Edits to a minibinder against an S24 family peptidase

The target is an S24 family peptidase from Synergistes jonesii.

Target sequence: MDTQQKRLYQARKKVGLTQKQAADLAGLSLRGYVRYELEDDNNKREIPAKVLTVYAQKGININWLLTGNGEMSLSALDGDADSGAPHRLSNGLLAVGDTIFVPLSPVKACCGAGFMVYPADYSLDETVAVKRGDVGQLVEGQLPYAVETEGRSMEGYGIPQGSTVIVNPAESISSGDVIMIIVDEKAAIKKLFVKPDGEEFVASSGERIYATSAELEEGYYVRICGKVMLVISPPEHGV

Starting binder: MRRKPIFVAFQLNPDKRALFVLDPRGAYLAIVRKNGEYEPIKVDPESLRKPEYGLSPQVIKFLIELWEEYRRQ

All structures and binding changes here come from computational predictions, and none is measured.

The first design is F10D/V59A. Binder F10, on the first strand, and V59, on the helix, both rest against target N63. With these edits, the predicted association deteriorates sharply, and the starting binder remains the parent. No reliable complex emerges, but a carboxylate and a smaller side chain may strip nonpolar cover from around N63.

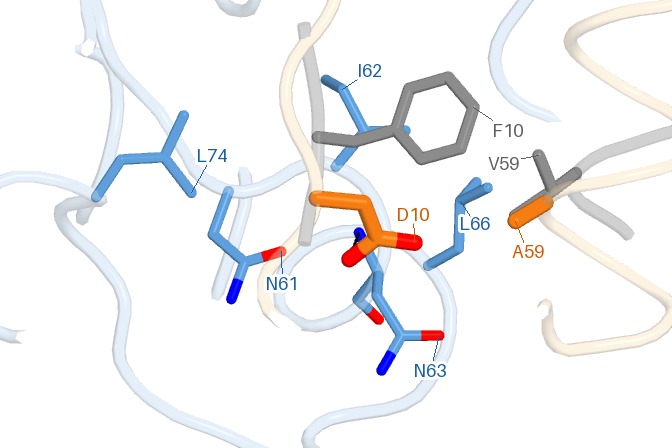
F10D/V59A near target I62, N63 and L66, with old side chains gray, new ones orange and target residues blue. The close-ups each come from a single predicted structure, whose polar contacts are dashed; some don't hold up in repeat predictions, and the text doesn't count them.

Y38N/F62I replaces two binder aromatics: loop residue Y38 lies against target F101 and A129, and helical F62 against target A49, L52, I62 and L66. This variant loses heavily to the parent on predicted affinity. Its placement is uncertain, so I can only infer that one or both hydrophobic patches need a ring.

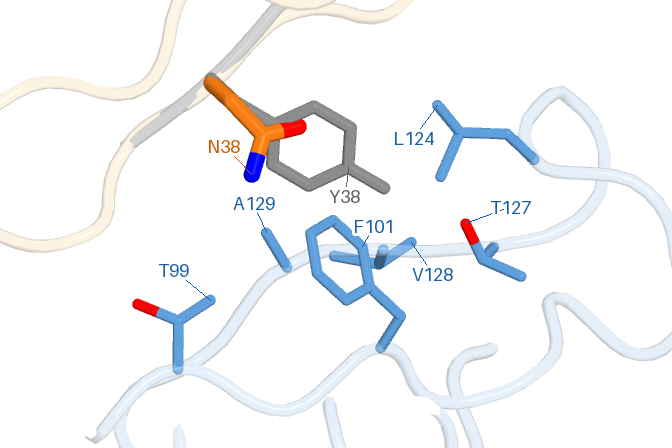
Y38N, overlaid on the parent's pose, near target T99, F101 and A129.

Y38Q/F62M puts longer, flexible side chains at the same two patches. Once these edits are made, the binder is expected to grip far more loosely than the parent. Again there are no dependable contacts to inspect. Flexible chains may substitute poorly for flat rings, though neither position is tested alone.

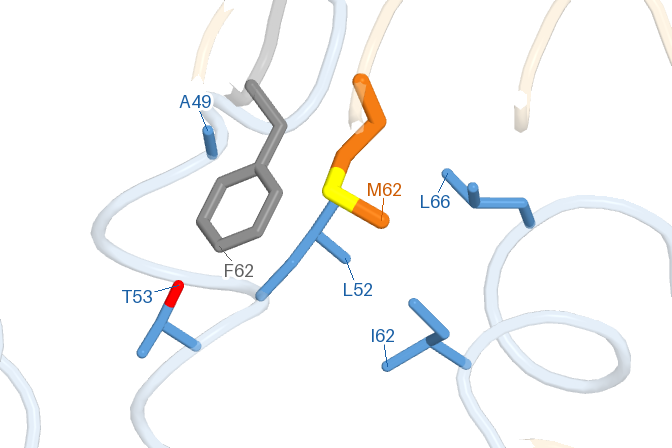
F62M among target A49, L52, I62 and L66.

P40F/V59Y adds rings where binder P40, in a loop, touches target L124 and binder V59 touches target N63. The prediction is that this greatly impairs binding, so the parent stays. The binder finds no convincing position. Tyrosine might crowd N63, or the loop might change shape with phenylalanine in it.

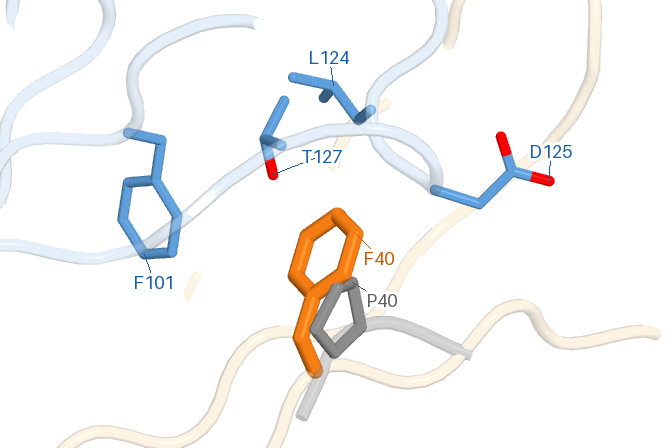
P40F near target F101 and L124.

E37S/F62Y changes a binder loop residue with no lasting target contact and adds a hydroxyl to the ring facing target A49, L52, I62 and L66. Relative to the parent, modelled binding improves, and both edits are carried forward. Y62 keeps the packing on A49, L52 and I62 and hydrogen bonds to target T53. The binder shifts, giving up contacts from its A9, Y38 and P40 to target P86, F101 and L124, respectively. A hydroxyl finding a partner at the edge of a hydrophobic patch is the likeliest benefit, although E37S may contribute.

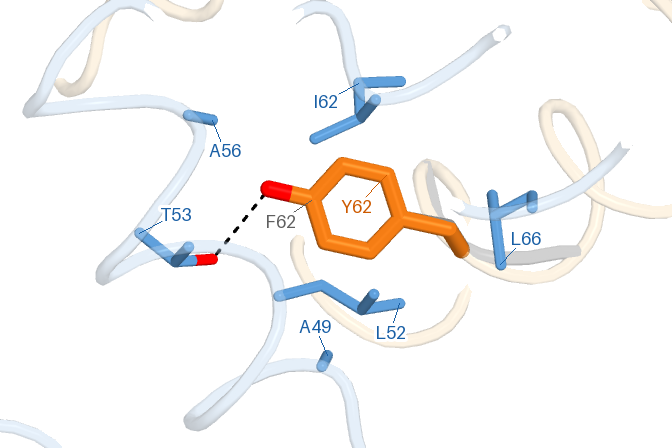
F62Y near target A49, T53 and I62, with the earlier binder overlaid on the new pose.

Next comes V8I/Q58E. Binder V8, on the first strand, only grazes target A56, Q57 and I62, while helical Q58 leans on target L66. With this pair, the computed association strengthens, and the design becomes the parent. In a shifted pose, I8 packs against A56 and I62, E58 reaches target T67 as well as L66, and binder R17 hydrogen bonds to the backbone of target L74. Isoleucine's extra carbon plausibly fills a gap, but the two edits cannot be separated.

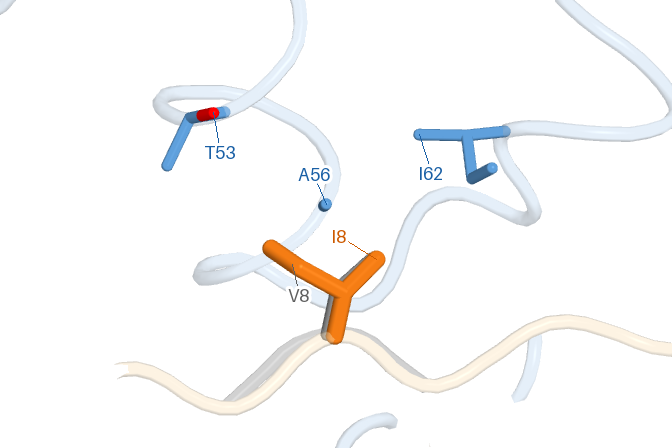
V8I near target A56 and I62, with the earlier binder overlaid on the new pose.

In R17E/P40M, the binder's second-strand arginine starts out against target L74, bonded to its backbone, and the proline against target F101 and L124. The variant roughly ties on predicted affinity and is not kept. Neither new side chain holds a steady contact, which suggests that both original interactions are dispensable here.

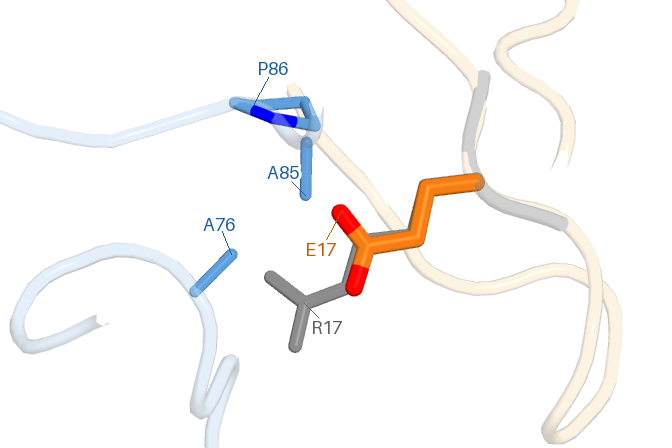
R17E near target A76, A85 and P86, with the parent overlaid on the new pose.

L19F/E39R alters binder L19, which meets target P86 and V96 from the second strand, and E39, a loop residue without a regular partner. The edited binder is expected to hold on about as tightly as the parent, which stays. F19 keeps V96 but loses P86, R39 finds no stable contact, and binder R17 loses its bond to target L74. The larger ring seems to add no useful packing.

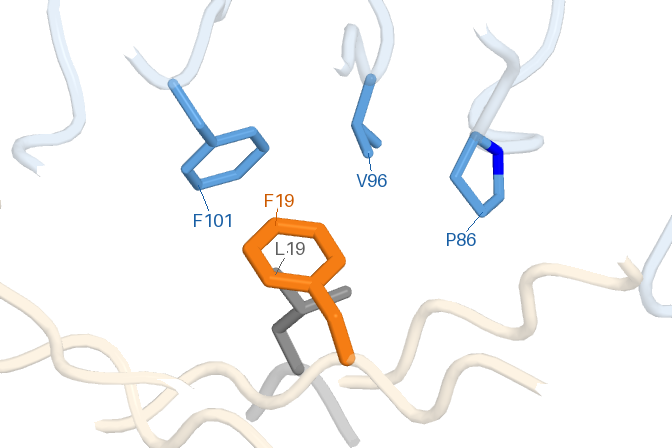
L19F beside target P86, V96 and F101.

E58K/E65S removes two acids from the binder helix. E58 lies against target L66 and T67, while E65 touches target A49 and hydrogen bonds to its backbone. Predicted binding deteriorates relative to the parent, and the edits are dropped. The pose moves, K58 retains only L66, and S65 hardly reaches A49. Serine is probably too short for the backbone bond, and the charge reversal may also cost something.

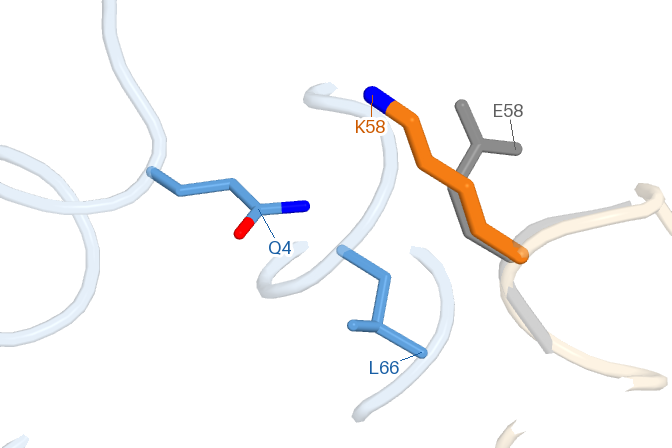
E58K near target Q4 and L66, with the parent overlaid on the new pose.

R25N/E58I changes the same E58 along with binder R25, a loop residue bonded to the backbone of target D121. The pair is predicted to impair binding and is set aside. N25 bonds to target S123 instead, and I58 keeps target L66 without T67. Binder Q11 gains packing on target L77, while binder R17 loses its bond to target L74. Isoleucine, like lysine, may fit position 58 less well than glutamate, though R25N could equally be responsible.

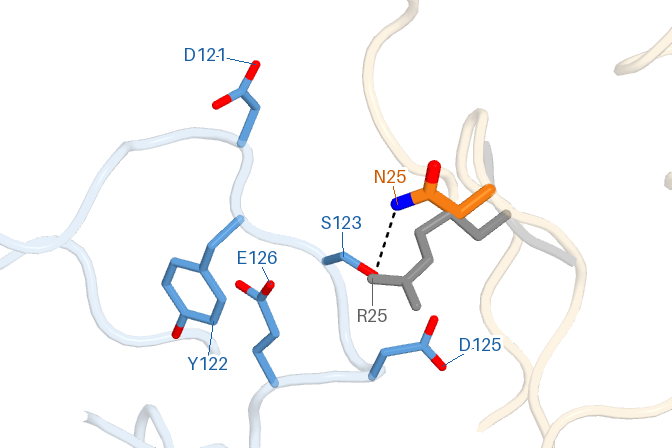
R25N near target D121 and S123.

F10L/E69L introduces two leucines. Binder F10 sits against target I62 and N63, and helical E69 just brushes target A49 and K50. With these edits, the modelled association improves, giving a new parent. L10 keeps the same partners and L69 remains peripheral. Binder L12 now meets N63, and binder R17 loses its bond to target L74. Leucine may let the strand settle while preserving nonpolar cover that aspartate could not supply, but the contacts do not clearly explain the gain.

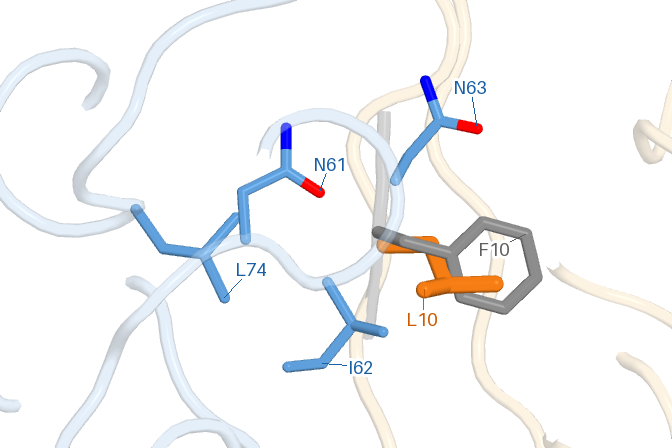
F10L beside target I62 and N63.

N35G/E39R edits two binder loop residues: N35 skims target K131, and E39 has no consistent contact. On computed affinity the variant is about level with the parent, which is retained. G35 has no steady partner, while R39 packs against target V128 and forms a salt bridge with target E148. Binder Q11 loses its bond to the backbone of target E71. These changes may cancel, or an exposed salt bridge may simply be worth little.

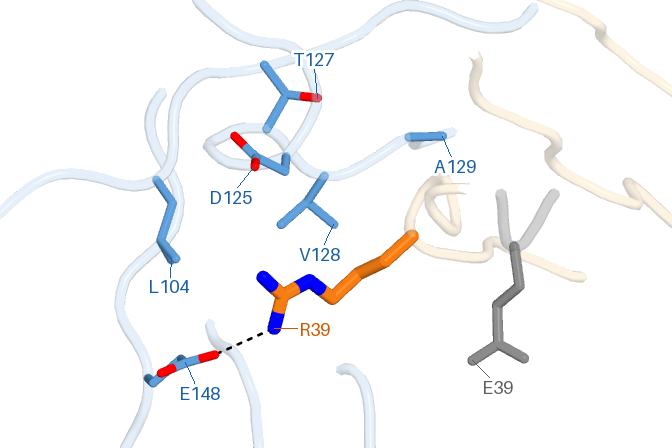
E39R near target V128 and E148.

R25Y/E65Q replaces binder R25, now only marginally touching target D121 and S123, and E65, still bonded to the backbone of target A49. Once it is made, the expected grip is looser, so the parent stands. Y25 rests on S123, but Q65 loses the bond and scarcely meets A49. Since glutamine is about as long as glutamate, I suspect that the carboxylate itself matters, as the stronger hydrogen bond acceptor.

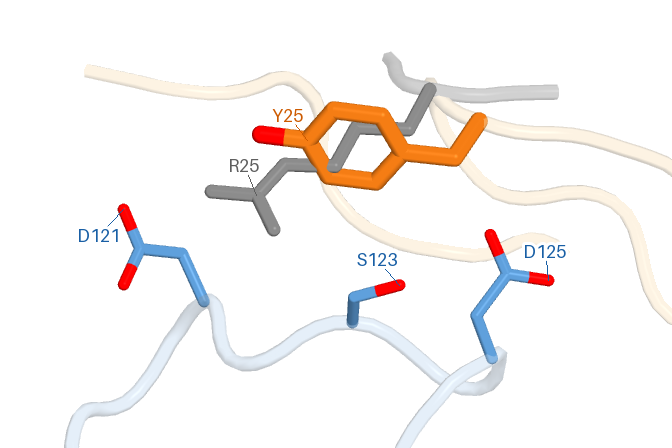
R25Y near target D121, S123 and D125.

Y62W/E65N pairs another replacement of that glutamate with a change to binder Y62, which covers target A49, L52, I62 and L66 and bonds to target T53. Predicted binding falls far below the parent's, and neither edit is kept. W62 retains the packing and adds target A56, but loses the T53 bond, while N65 loses the A49 bond. Binder Q11's bond to target E71 and binder R17's salt bridge to target D78 also go. Extra hydrophobic surface apparently cannot make up for these polar interactions.

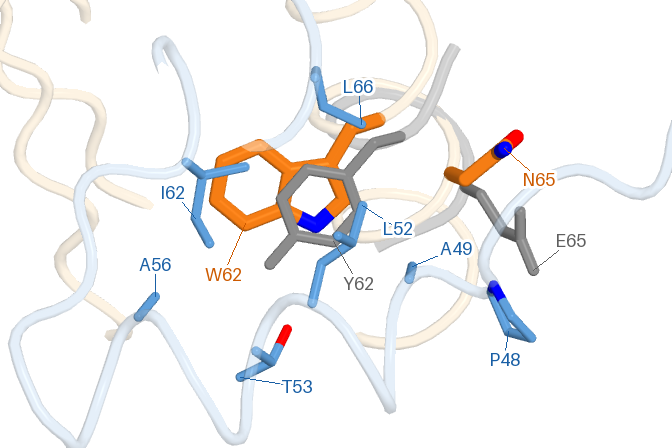
Y62W/E65N near target A49, T53, A56 and I62.

In Q11S/L66Q, binder Q11 starts with its backbone bonded to target N61 and N63, and its side chain against target L77 and bonded to the backbone of target E71. Binder L66, on the helix, only grazes target A49 and T53. The edits are predicted to impair binding severely and are not kept. S11 preserves the backbone bonds and L77 contact, now bonding to the E71 side chain, and Q66 bonds to T53. However, the pose shifts: binder P40 leaves target F101, binder Y62 leaves target L66, and binder E65 loses its A49 bond. The new hydrogen bonds may come at the price of a poorer overall fit.

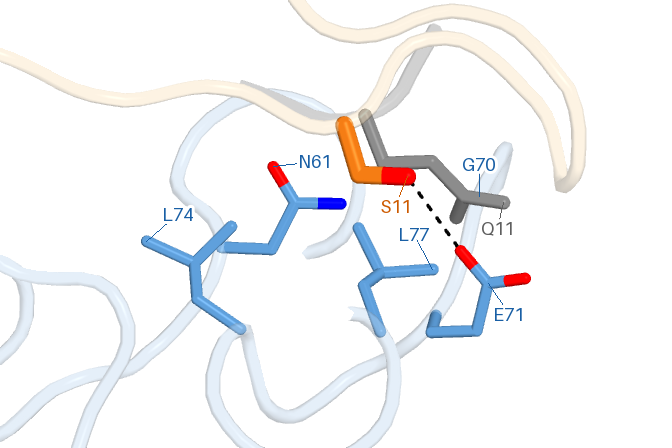
Q11S near target N61, E71 and L77.

The best design overall is V8I/F10L/E37S/Q58E/F62Y/E69L, with a confidently modelled interface and far better predicted binding than the start.

Final sequence: MRRKPIFIALQLNPDKRALFVLDPRGAYLAIVRKNGSYEPIKVDPESLRKPEYGLSPEVIKYLIELWELYRRQ

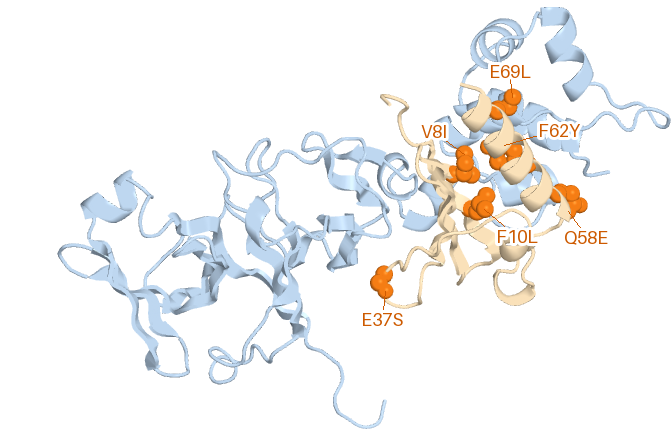
The final complex, with the target pale blue, the binder pale orange and side chains that differ from the start as orange spheres.

With the caveat that every edit came paired, the predictions favor a binder that covers the target's hydrophobic surface around A49, L52, I62 and L66 and hydrogen bonds along its edge. On the binder helix, that means tyrosine at 62 to reach target T53, glutamate at 65 for the backbone of target A49, and probably glutamate at 58 and valine at 59. On the first strand, they favor isoleucine at 8, leucine at 10 and glutamine at 11, whose backbone pairs with target N61 and N63. Binder L19 and Y38 cover a second patch around target V96 and F101, where a leucine and an aromatic ring appear sufficient.

The predictions disfavor designs with aspartate at binder position 10, alanine or tyrosine at 59, the rings at 38 and 62 removed together, tryptophan at 62, or a neutral polar replacement for E65. Charged contacts from binder positions 17 and 39 seem to matter little, and a new hydrogen bond appears not to help when the helix loses its own contacts in exchange.